# Side-chain replacements in an antibody Fv against an archaeal Amphi-Trp protein

The target is an Amphi-Trp domain-containing protein from Archaea, and the sequence used here may represent a single domain of it. The modelled binding site is mostly helical, with adjoining loops, and mixes aromatic and small hydrophobic side chains with polar and acidic ones.

Target sequence: METFDGDEAERRAVARHARDLADSGRYAADADVELTPEHVVVQLADAPEGSPADRWNWWLGALEVAHGGYAEFRLRNREE

The binder is an antibody Fv made of a heavy and a light variable domain.

Starting design: VH: QVQLQESGPGLVKPSETLSLTCTVSGFSVSLGRLHWVRQAPGKGLEWLGVIFPGGITFYNTPFTSRLTISVDTSKNQFSLKLSSVTAADTAVYYCARTLRGRFVHWGQGTLVTVSS VL: EIVLTQSPDFQSVTPKEKVTITCRASQSISSHLHWYQQKPDQSPKLLIKHASTLESGIPSRFSGSGSGTDFTLTINSLEAEDAATYYCQQQIDFPATFGQGTKLEIK

Co-folded model of the target and the binder:
């Protein structure tokens, strides 16, 4: 059964990958803004319908097309 | 209430730079996914590019060498520059905003004619 | 790049008829297909989002269906004001793309 814990674990995984991306300095260099939790929420809230991981991977896919070097921050789906 | 409005010269000479501004009200340009879309007379819609919150841009492949999209947060505007224009660039230009991958807000469009 | 192909390109229609317009995607886009109406000298207007959900304020005679690669816009009793060009669109992948358009005219 899907539960709130499943969604929470996925949100935590997104948060961990967002911290890793922020720590890399890549986003700040490419975008001239600090990658904050609030900024990530804005990006993912406006992404096409999907799970937190789907929205995260969509956004990283766009960044990969624009700049490259973002694929390593993708989340693996449960059904990969 | 979100509104978008294009402005700029309606006539541009070949080989020069087409420059347009979109003035936004009802939300901050720094938070939106903001696009330029054009439509040549009698033709379909052609997506040019987008600027994401944070200033990251994506340009459609035919335009990567000629197109610049930028933001002025102090004026709540974003702009288009298309260099080295030809008659093929004659079109109505729209600024637009997407939410969840679909275009929910459009400007009224402005015709730009490229002619000597 | 995901190519969207609409059919027909043009249709001359009589009021009160049922009209069907199709959009085919070159690869699966799940339900991330959207429909727009553009009347002469106006900007496009979102009609249907996410394949089948009517945008607020759109008359119930409009409906959408489909998933994957094949999508349909239906107008269930055409009115004269529905004479316009209709576009399908996606941005689940980059670049964003539109179909070539379907023009409806009143006979």
């Amino acid at each position: 059964m899907e539960t709130f814990d499943g969604d929470e674990a996925e949100r935590r995984a997104v948060a961990r990958h967002a911290r890793d991306l922020a720590d890399s300095g890549r986003y700040a260099a490419d975008a001239d803004v600090e990658l904050t939790p609030e900024h990530v929420v804005v990006q993912l809230a406006d992404a096409p319908e999907g799970s937190p991981a789907d929205r995260w991977n969509w956004w990283l896919g766009a960044l990969e097309v624009a700049h490259g070097g973002y694929a390593e921050f993708r989340l693996r789906n449960r059904e990969e | 209430q979100v509104q978008l409005q294009e402005s700029g010269p309606g006539l541009v000479k070949p080989s020069e730079t087409l420059s347009l501004t979109c003035t936004v009200s009802g939300f901050s340009v720094s938070l939106g996914r903001l696009h330029w879309v054009r439509q040549a007379p009698g033709k379909g819609l052609e997506w040019l590019g987008v600027i994401f919150p944070g200033g990251i841009t994506f340009y459609n492949t035919p335009f990567t060498s000629r197109l610049t999209i930028s933001v002025d947060t102090s004026k709540n505007q974003f702009s288009l520059k298309l260099s080295s224009v030809t008659a093929a660039d004659t079109a109505v230009y729209y600024c637009a905003r997407t939410l969840r991958g679909r275009f929910v807000h459009w400007g009224q469009g402005t015709l730009v004619t490229v002619s000597s | 790049e995901i190519v969207l192909t609409q059919s027909p390109d043009f249709q001359s229609v009589t009021p009160k008829e049922k009209v069907t317009i199709t959009c085919r995607a070159s690869q699966s886009i799940s339900s991330h297909l959207h429909w727009y109406q553009q009347k002469p000298d106006q900007s496009p207007k979102l009609l249907i989002k996410h394949a089948s959900t009517l945008e607020s304020g759109i008359p119930s005679r409009f409906s959408g269906s489909g998933s994957g690669t094949d999508f349909t816009l239906t107008i269930n009793s055409l009115e004269a004001e529905d004479a316009a060009t209709y576009y399908c669109q996606q941005q689940i992948d980059f670049p964003a793309t539109f179909g070539q358009g379907t023009k409806l005219e009143i006979k």

Numbering runs sequentially along each chain, and binder residues are labelled heavy or light. All structures and binding effects described here are predicted by computation, and none is measured in the laboratory. Each mutant is made from, and compared with, the current lead, which at first is the starting design.

## The CDR3 loops at target Trp58 and Glu49

Valine in place of light Phe94 is predicted to impair binding severely. In the current lead, this CDR-L3 phenylalanine rests against target Trp58 and Ala62, whereas the mutant cannot be placed reliably on the target. Valine is also hydrophobic, but it probably lacks the reach and flat face needed to cover a tryptophan and the shallow surface beside it.

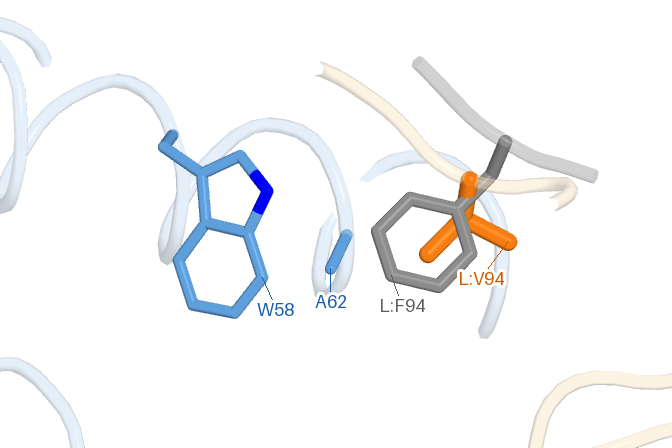
Valine in place of light Phe94, with the old side chain in gray, the new one in orange, and target Trp58 and Ala62 in blue. Each close-up shows one of several predicted models, with close polar atoms joined by dashes; the description keeps to bonds found in a majority of the models.

With tyrosine in place of heavy Arg102, computed binding goes down sharply. The arginine, in CDR-H3, forms a salt bridge with target Glu49 that a neutral tyrosine cannot reproduce. Loss of this charge pair is the likely cause, although the mutant's bound arrangement is too uncertain to confirm it.

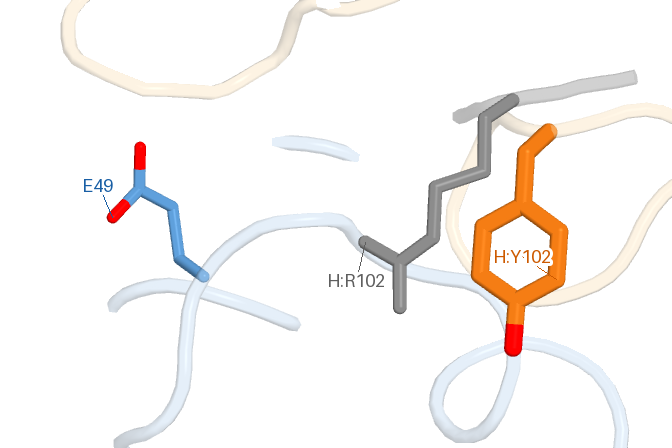
Tyrosine in place of heavy Arg102, beside target Glu49.

## The heavy-chain loops along the target helices

Valine in place of heavy Thr57 is predicted to be damaging. Both residues only graze target Ala66 from CDR-H2, so the contacts do not explain the result. Because the two side chains have nearly the same shape, the threonine hydroxyl may matter to the loop itself or to its hydration.

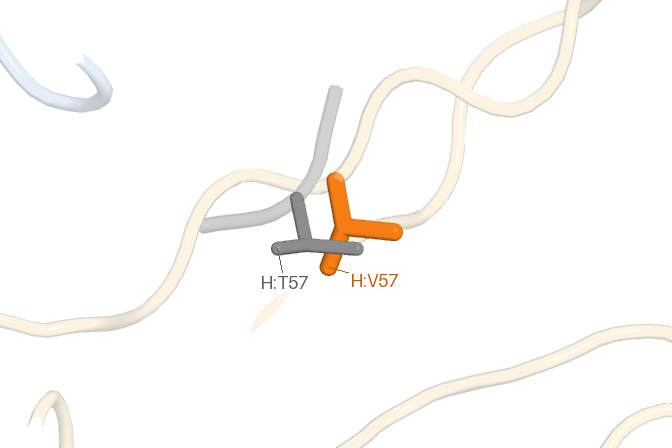
Valine in place of heavy Thr57, with no target residue near enough to be drawn.

The mutant with methionine in place of heavy Pro53 is expected to be a weaker binder. Proline sits against target Val42 and Gln43, and its backbone forms a hydrogen bond with Gln43. Methionine keeps Val42 and reaches target His39 but gives up Gln43. A new hydrogen bond from the backbone of light Ile92 to target Trp58 apparently does not compensate, which suggests that the rigid proline holds CDR-H2 in a useful shape.

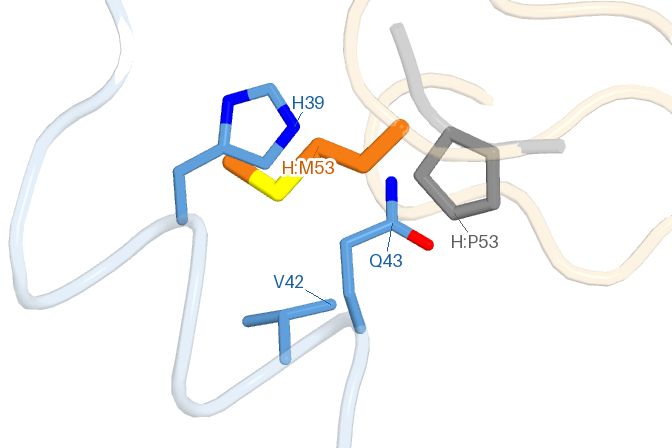
Methionine in place of heavy Pro53, with target His39, Val42 and Gln43.

Asparagine in place of heavy Arg100 is predicted to be highly damaging. This CDR-H3 arginine uses its backbone to hydrogen-bond with target Asp46 and lies along target Ala47 and Glu49, though it also comes near the like charge of target Arg55. No dependable complex emerges for the mutant. A long, positive side chain beside this acidic stretch is plausibly worth more than the repulsion costs.

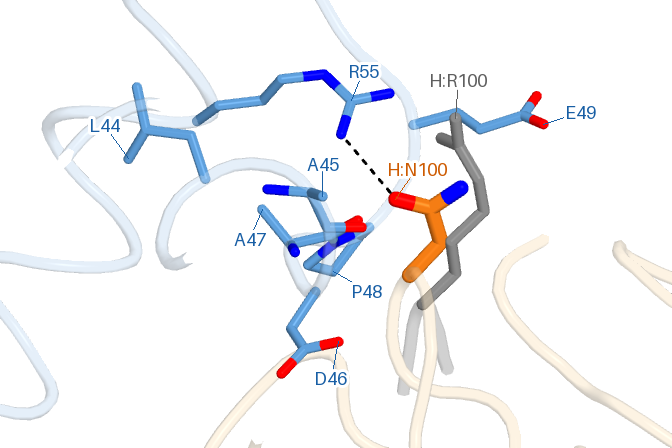
Asparagine in place of heavy Arg100, with target Leu44 through Glu49 and Arg55.

Valine in place of heavy Leu31 is predicted to improve binding, and this mutant becomes the current lead. Either side chain makes only marginal contact with target Val42 from CDR-H1, and elsewhere heavy Phe58 loses its contact with target Leu63. These contacts offer no clear reason for the gain, though the compact valine may fit its own loop better.

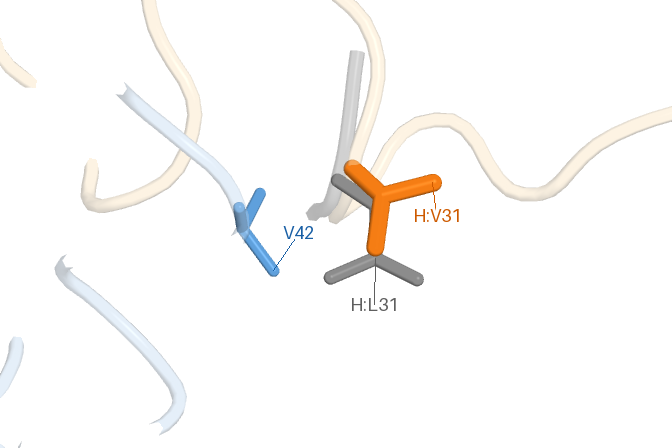
Valine in place of heavy Leu31, near target Val42.

Aspartate in place of heavy Phe58 is expected to give a much weaker binder. In the current lead, this CDR-H2 ring covers target Val65 and Ala66, a nonpolar patch on a helix. The mutant has no trustworthy binding geometry, but a carboxylate here would presumably shed water without finding a polar partner.

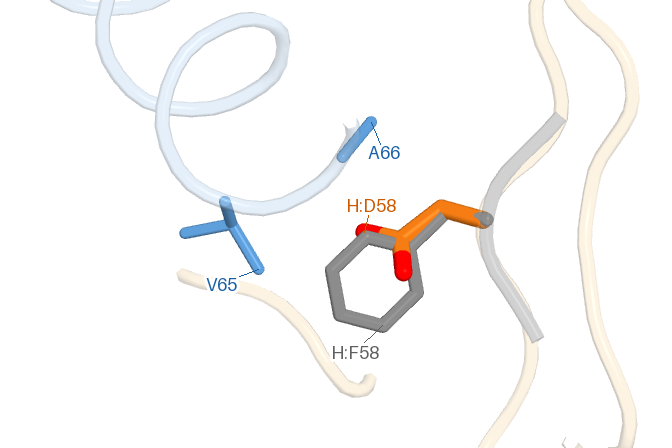
Aspartate in place of heavy Phe58, overlaid on the earlier design's pose beside target Val65 and Ala66.

With leucine in place of heavy Thr57, computed binding goes down. The position still only brushes target Ala66, but nearby contacts change: heavy Pro53 no longer nestles against target Gln43, heavy Gly54 loses its backbone hydrogen bond with target Asp32, and heavy Ile56 exchanges target Asp30 for Tyr27. Heavy Arg100 gains a salt bridge with target Glu49, seemingly too little to offset this. Together with the valine result, this suggests that threonine supports CDR-H2 in a way these aliphatic residues do not.

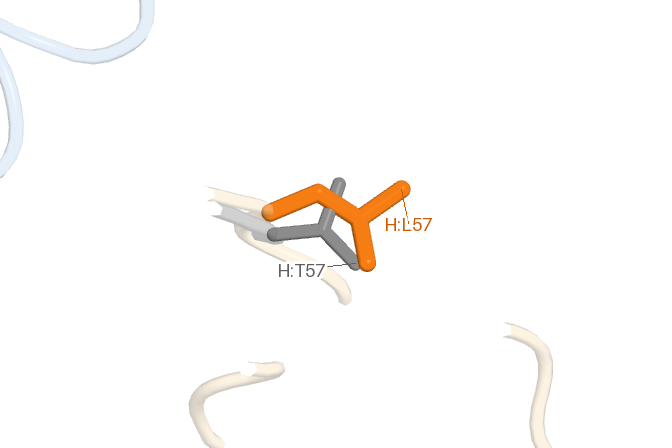
Leucine in place of heavy Thr57, with no target residue close enough to show.

## Around target Trp58 and the acidic residues

Methionine in place of light Phe94 is predicted to be very damaging. The original ring lies against target Trp58 and Ala62, and the mutant's position on the target is unresolved. Since neither short valine nor long, flexible methionine substitutes for it, aromatic shape seems to count for more here than hydrophobicity alone.

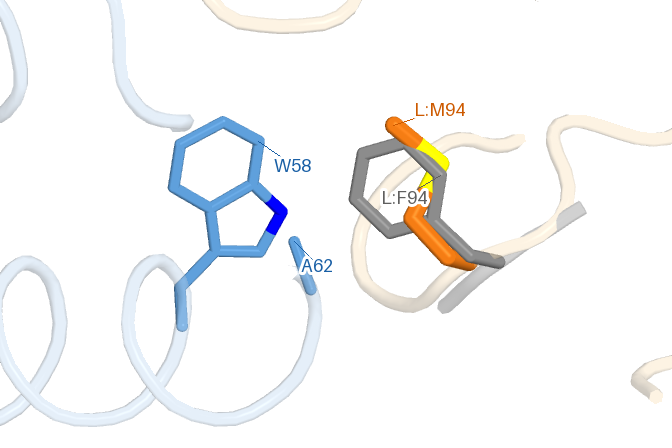
Methionine in place of light Phe94, with target Trp58 and Ala62.

Tryptophan in place of heavy Gly54, together with glutamate in place of light His50, is predicted to impair binding greatly. In the current lead, the glycine shares a backbone hydrogen bond with target Asp32, and the CDR-L2 histidine lies against target Glu49. Tryptophan could crowd the first site, and glutamate could be repelled at the second. The mutant yields no reliable complex, and the effects of the two replacements cannot be separated.

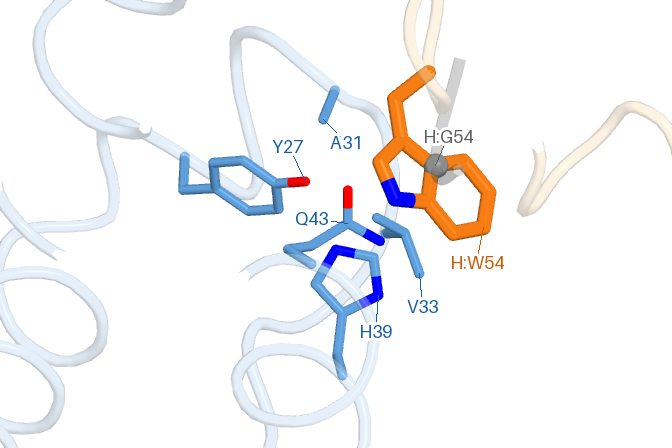
Tryptophan in place of heavy Gly54, among target Tyr27, Ala31, Val33, His39 and Gln43.

With asparagine in place of heavy Arg33, computed binding goes down steeply. This CDR-H1 arginine hydrogen-bonds to the backbone and side chain of target Gln43, forms a salt bridge with Asp46 and leans on Trp58. The shorter, neutral asparagine only skims Asp46 and Trp58. Heavy Phe52 also loses target Trp58, and heavy Arg100 loses a backbone hydrogen bond to target Asp46, so in this lead heavy Arg33 appears to steady the neighbouring loops too.

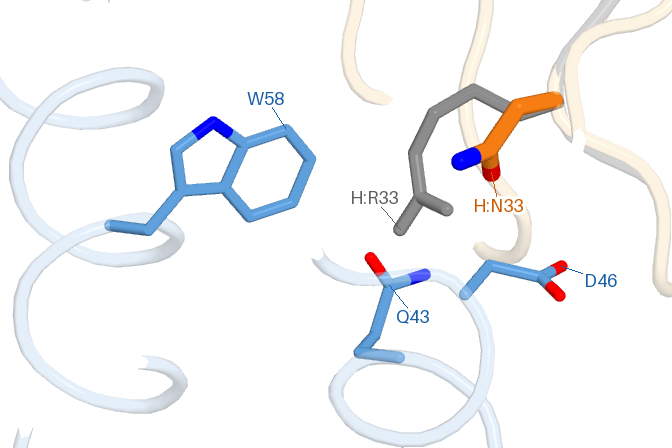
Asparagine in place of heavy Arg33, with target Gln43, Asp46 and Trp58.

## The flanks of the site, from target Pro48 to Ala66

The mutant combining glutamate in place of heavy Val31 with tyrosine in place of light His32 is expected to be a far weaker binder. The valine has only a glancing contact with target Val42, while the CDR-L1 histidine fits against target Pro48 and Glu49. How the mutant would sit is unclear. Added negative charge near an acidic target, or a larger ring against its loop, could be responsible, but neither replacement is tested alone.

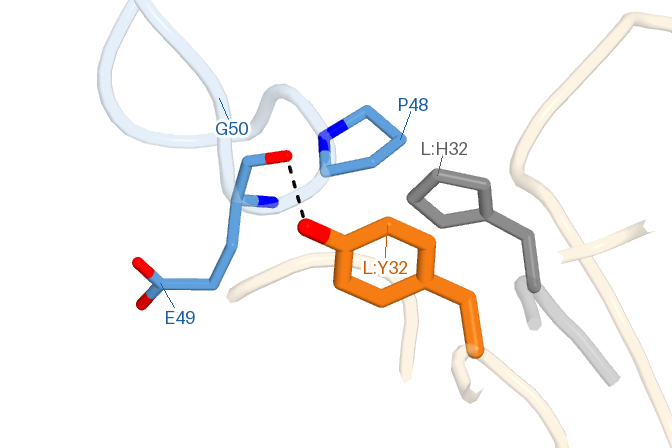
Tyrosine in place of light His32, beside target Pro48, Glu49 and Gly50.

Tyrosine in place of heavy Phe58, paired with phenylalanine in place of light Ile92, is predicted to be severely damaging. The original heavy residue meets target Val65 and Ala66, and the light one meets target Pro48. Both replacements add bulk at existing contacts, and tyrosine also brings a hydroxyl to a nonpolar patch. Either might disturb the fit, but there is no credible bound structure to inspect.

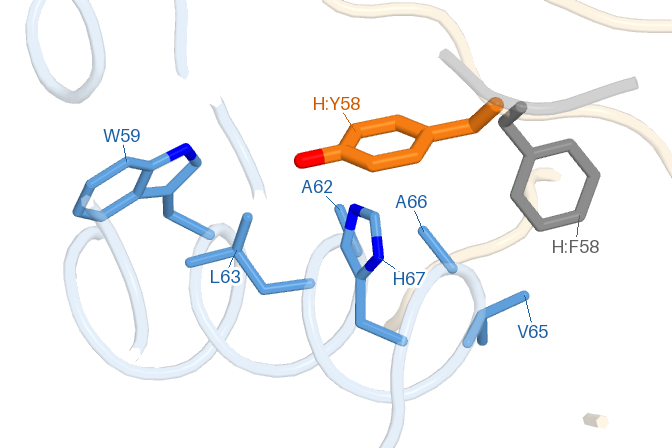
Tyrosine in place of heavy Phe58, with target residues including Ala62, Leu63, Val65 and Ala66.

## CDR-H1 and CDR-H3 at target Asp46

Alanine in place of heavy Gly32, together with phenylalanine in place of heavy Leu99, is predicted to be advantageous, and both pass into the current lead. Heavy position 32 makes no persistent target contact before or after. At heavy position 99, phenylalanine presses against target Asp46, which leucine scarcely reaches, and heavy Arg33 gains a hydrogen bond to the backbone of that aspartate. The ring may fill spare room while alanine stiffens CDR-H1, but the gain can be assigned only to the pair.

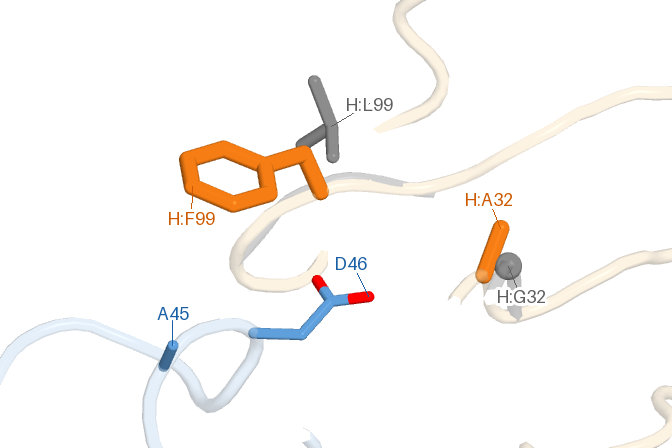
Phenylalanine in place of heavy Leu99 and alanine in place of heavy Gly32, with target Ala45 and Asp46.

In this new background, asparagine in place of heavy Arg33 is predicted to be tolerated, with binding about unchanged, and the current lead keeps arginine. Asparagine retains a hydrogen bond to target Gln43 but none of the arginine's other contacts. CDR-H2 adjusts: heavy Phe52 gains target Gln43 and Leu63 while losing Ala62, and heavy Pro53 leaves target Gln43 and forms a backbone hydrogen bond with Tyr27. The contrast with the earlier asparagine mutant suggests that the heavy Ala32 and Phe99 pair makes the interface less dependent on this arginine.

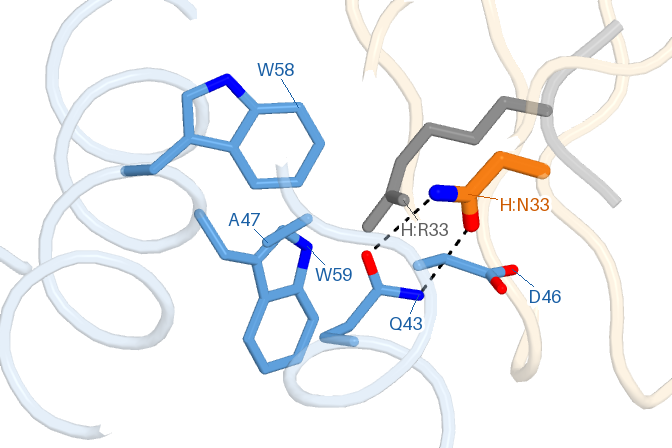
Asparagine in place of heavy Arg33, with target Gln43, Asp46, Ala47, Trp58 and Trp59.

## CDR-H2 between target Tyr27 and Ala66

Threonine in place of heavy Gly54 is predicted to impair binding severely. The backbone hydrogen bond with target Asp32 disappears, leaving only faint contacts with target Tyr27, Ala31, His39 and Gln43. Heavy Pro53 loses target Val42 and its hydrogen bond to Gln43, and heavy Phe52 loses target Trp59. Glycine probably permits a close approach or a backbone turn that larger residues cannot match, which is also consistent with the tryptophan-containing mutant.

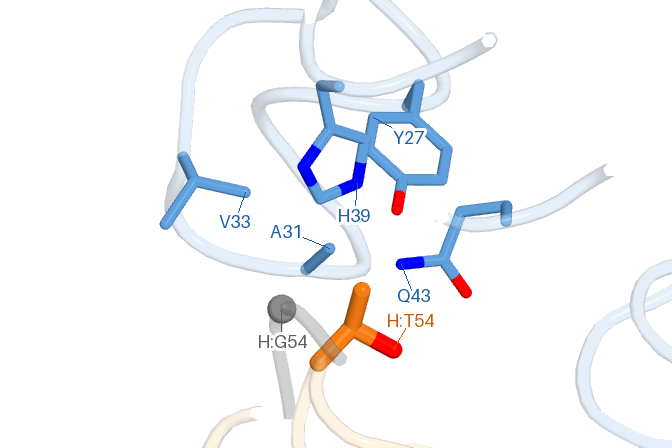
Threonine in place of heavy Gly54, among target Tyr27, Ala31, Val33, His39 and Gln43.

Asparagine in place of heavy Pro53 is expected to give a weaker binder. It contacts and hydrogen-bonds to target Tyr27, abandoning Val42 and Gln43. Heavy Phe99 picks up target Ala45 and light Phe94 picks up target Gly61, but heavy Arg33 loses its hydrogen bonds to the target backbone, and heavy Phe52 loses target Trp59. As with methionine, the new contacts seem a poor exchange for the arrangement that proline maintains.

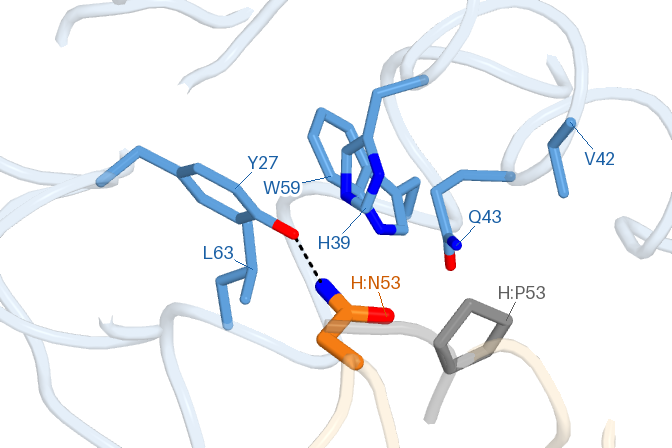
Asparagine in place of heavy Pro53, with target residues including Tyr27, Val42, Gln43 and Trp59.

With isoleucine in place of heavy Phe58, computed binding goes up, and the replacement is kept. By this stage the phenylalanine only grazes target Ala66, whereas isoleucine settles against target Ala62, Val65 and Ala66. A branched aliphatic side chain probably fits these small helical residues more closely than a ring, while preserving the nonpolar character that aspartate lacks.

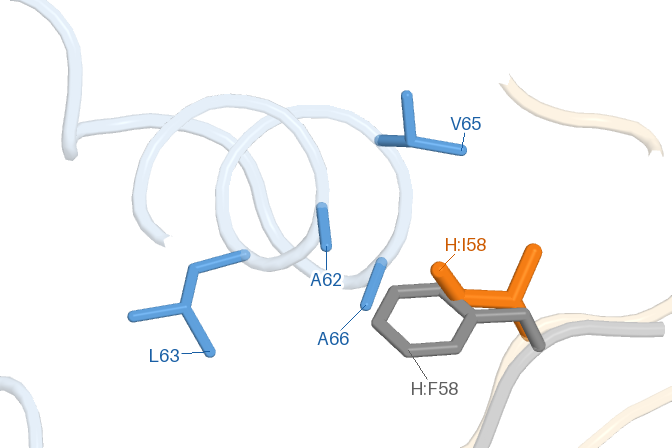
Isoleucine in place of heavy Phe58, with target Ala62, Leu63, Val65 and Ala66.

## The whole interface

This last mutant is the best design overall and is expected to be a much stronger binder than the starting design. It carries heavy Val31, Ala32, Ile58 and Phe99, with the light chain unchanged, and its interface is modelled with confidence.

Final design: VH: QVQLQESGPGLVKPSETLSLTCTVSGFSVSVARLHWVRQAPGKGLEWLGVIFPGGITIYNTPFTSRLTISVDTSKNQFSLKLSSVTAADTAVYYCARTFRGRFVHWGQGTLVTVSS VL: EIVLTQSPDFQSVTPKEKVTITCRASQSISSHLHWYQQKPDQSPKLLIKHASTLESGIPSRFSGSGSGTDFTLTINSLEAEDAATYYCQQQIDFPATFGQGTKLEIK

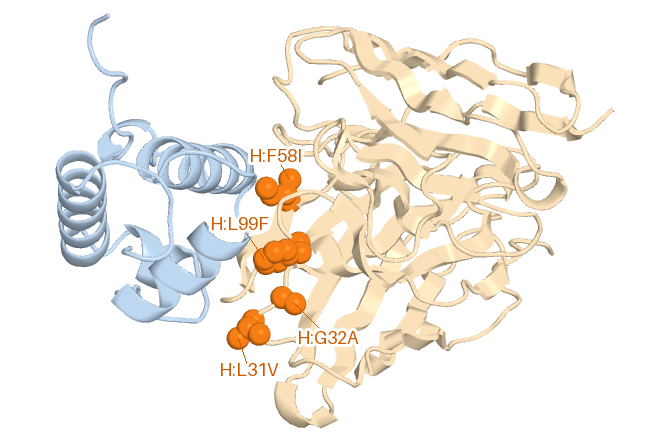
The final complex, with the target in pale blue, the binder in pale orange, and side chains that differ from the start as orange spheres.

## What the target wants from a binder

On the nonpolar helical surface, the predictions favor hydrophobic side chains of matching shape: an aromatic ring at light 94 against target Trp58 and Ala62, and a branched aliphatic residue at heavy 58 against target Ala62, Val65 and Ala66. Heavy Phe52 and Ile56 also cover this surface, although neither is varied.

Along the acidic stretch from target Asp46 to Glu49, they favor long, positive side chains at heavy 100 and 102. Arginine also suits heavy 33, though it matters less once heavy Ala32 and Phe99, favored as a pair, are present. Light His32, His50 and Ile92 line target Pro48 and Glu49, but their individual importance remains unresolved.

Within the loops, the predictions favor proline at heavy 53, glycine at heavy 54, threonine at heavy 57 and valine at heavy 31, even though the last two hardly meet the target. They argue against removing the CDR-H3 arginines, putting a negative charge at heavy 58, trading the light 94 ring for a nonaromatic side chain, or adding bulk at the tip of CDR-H2.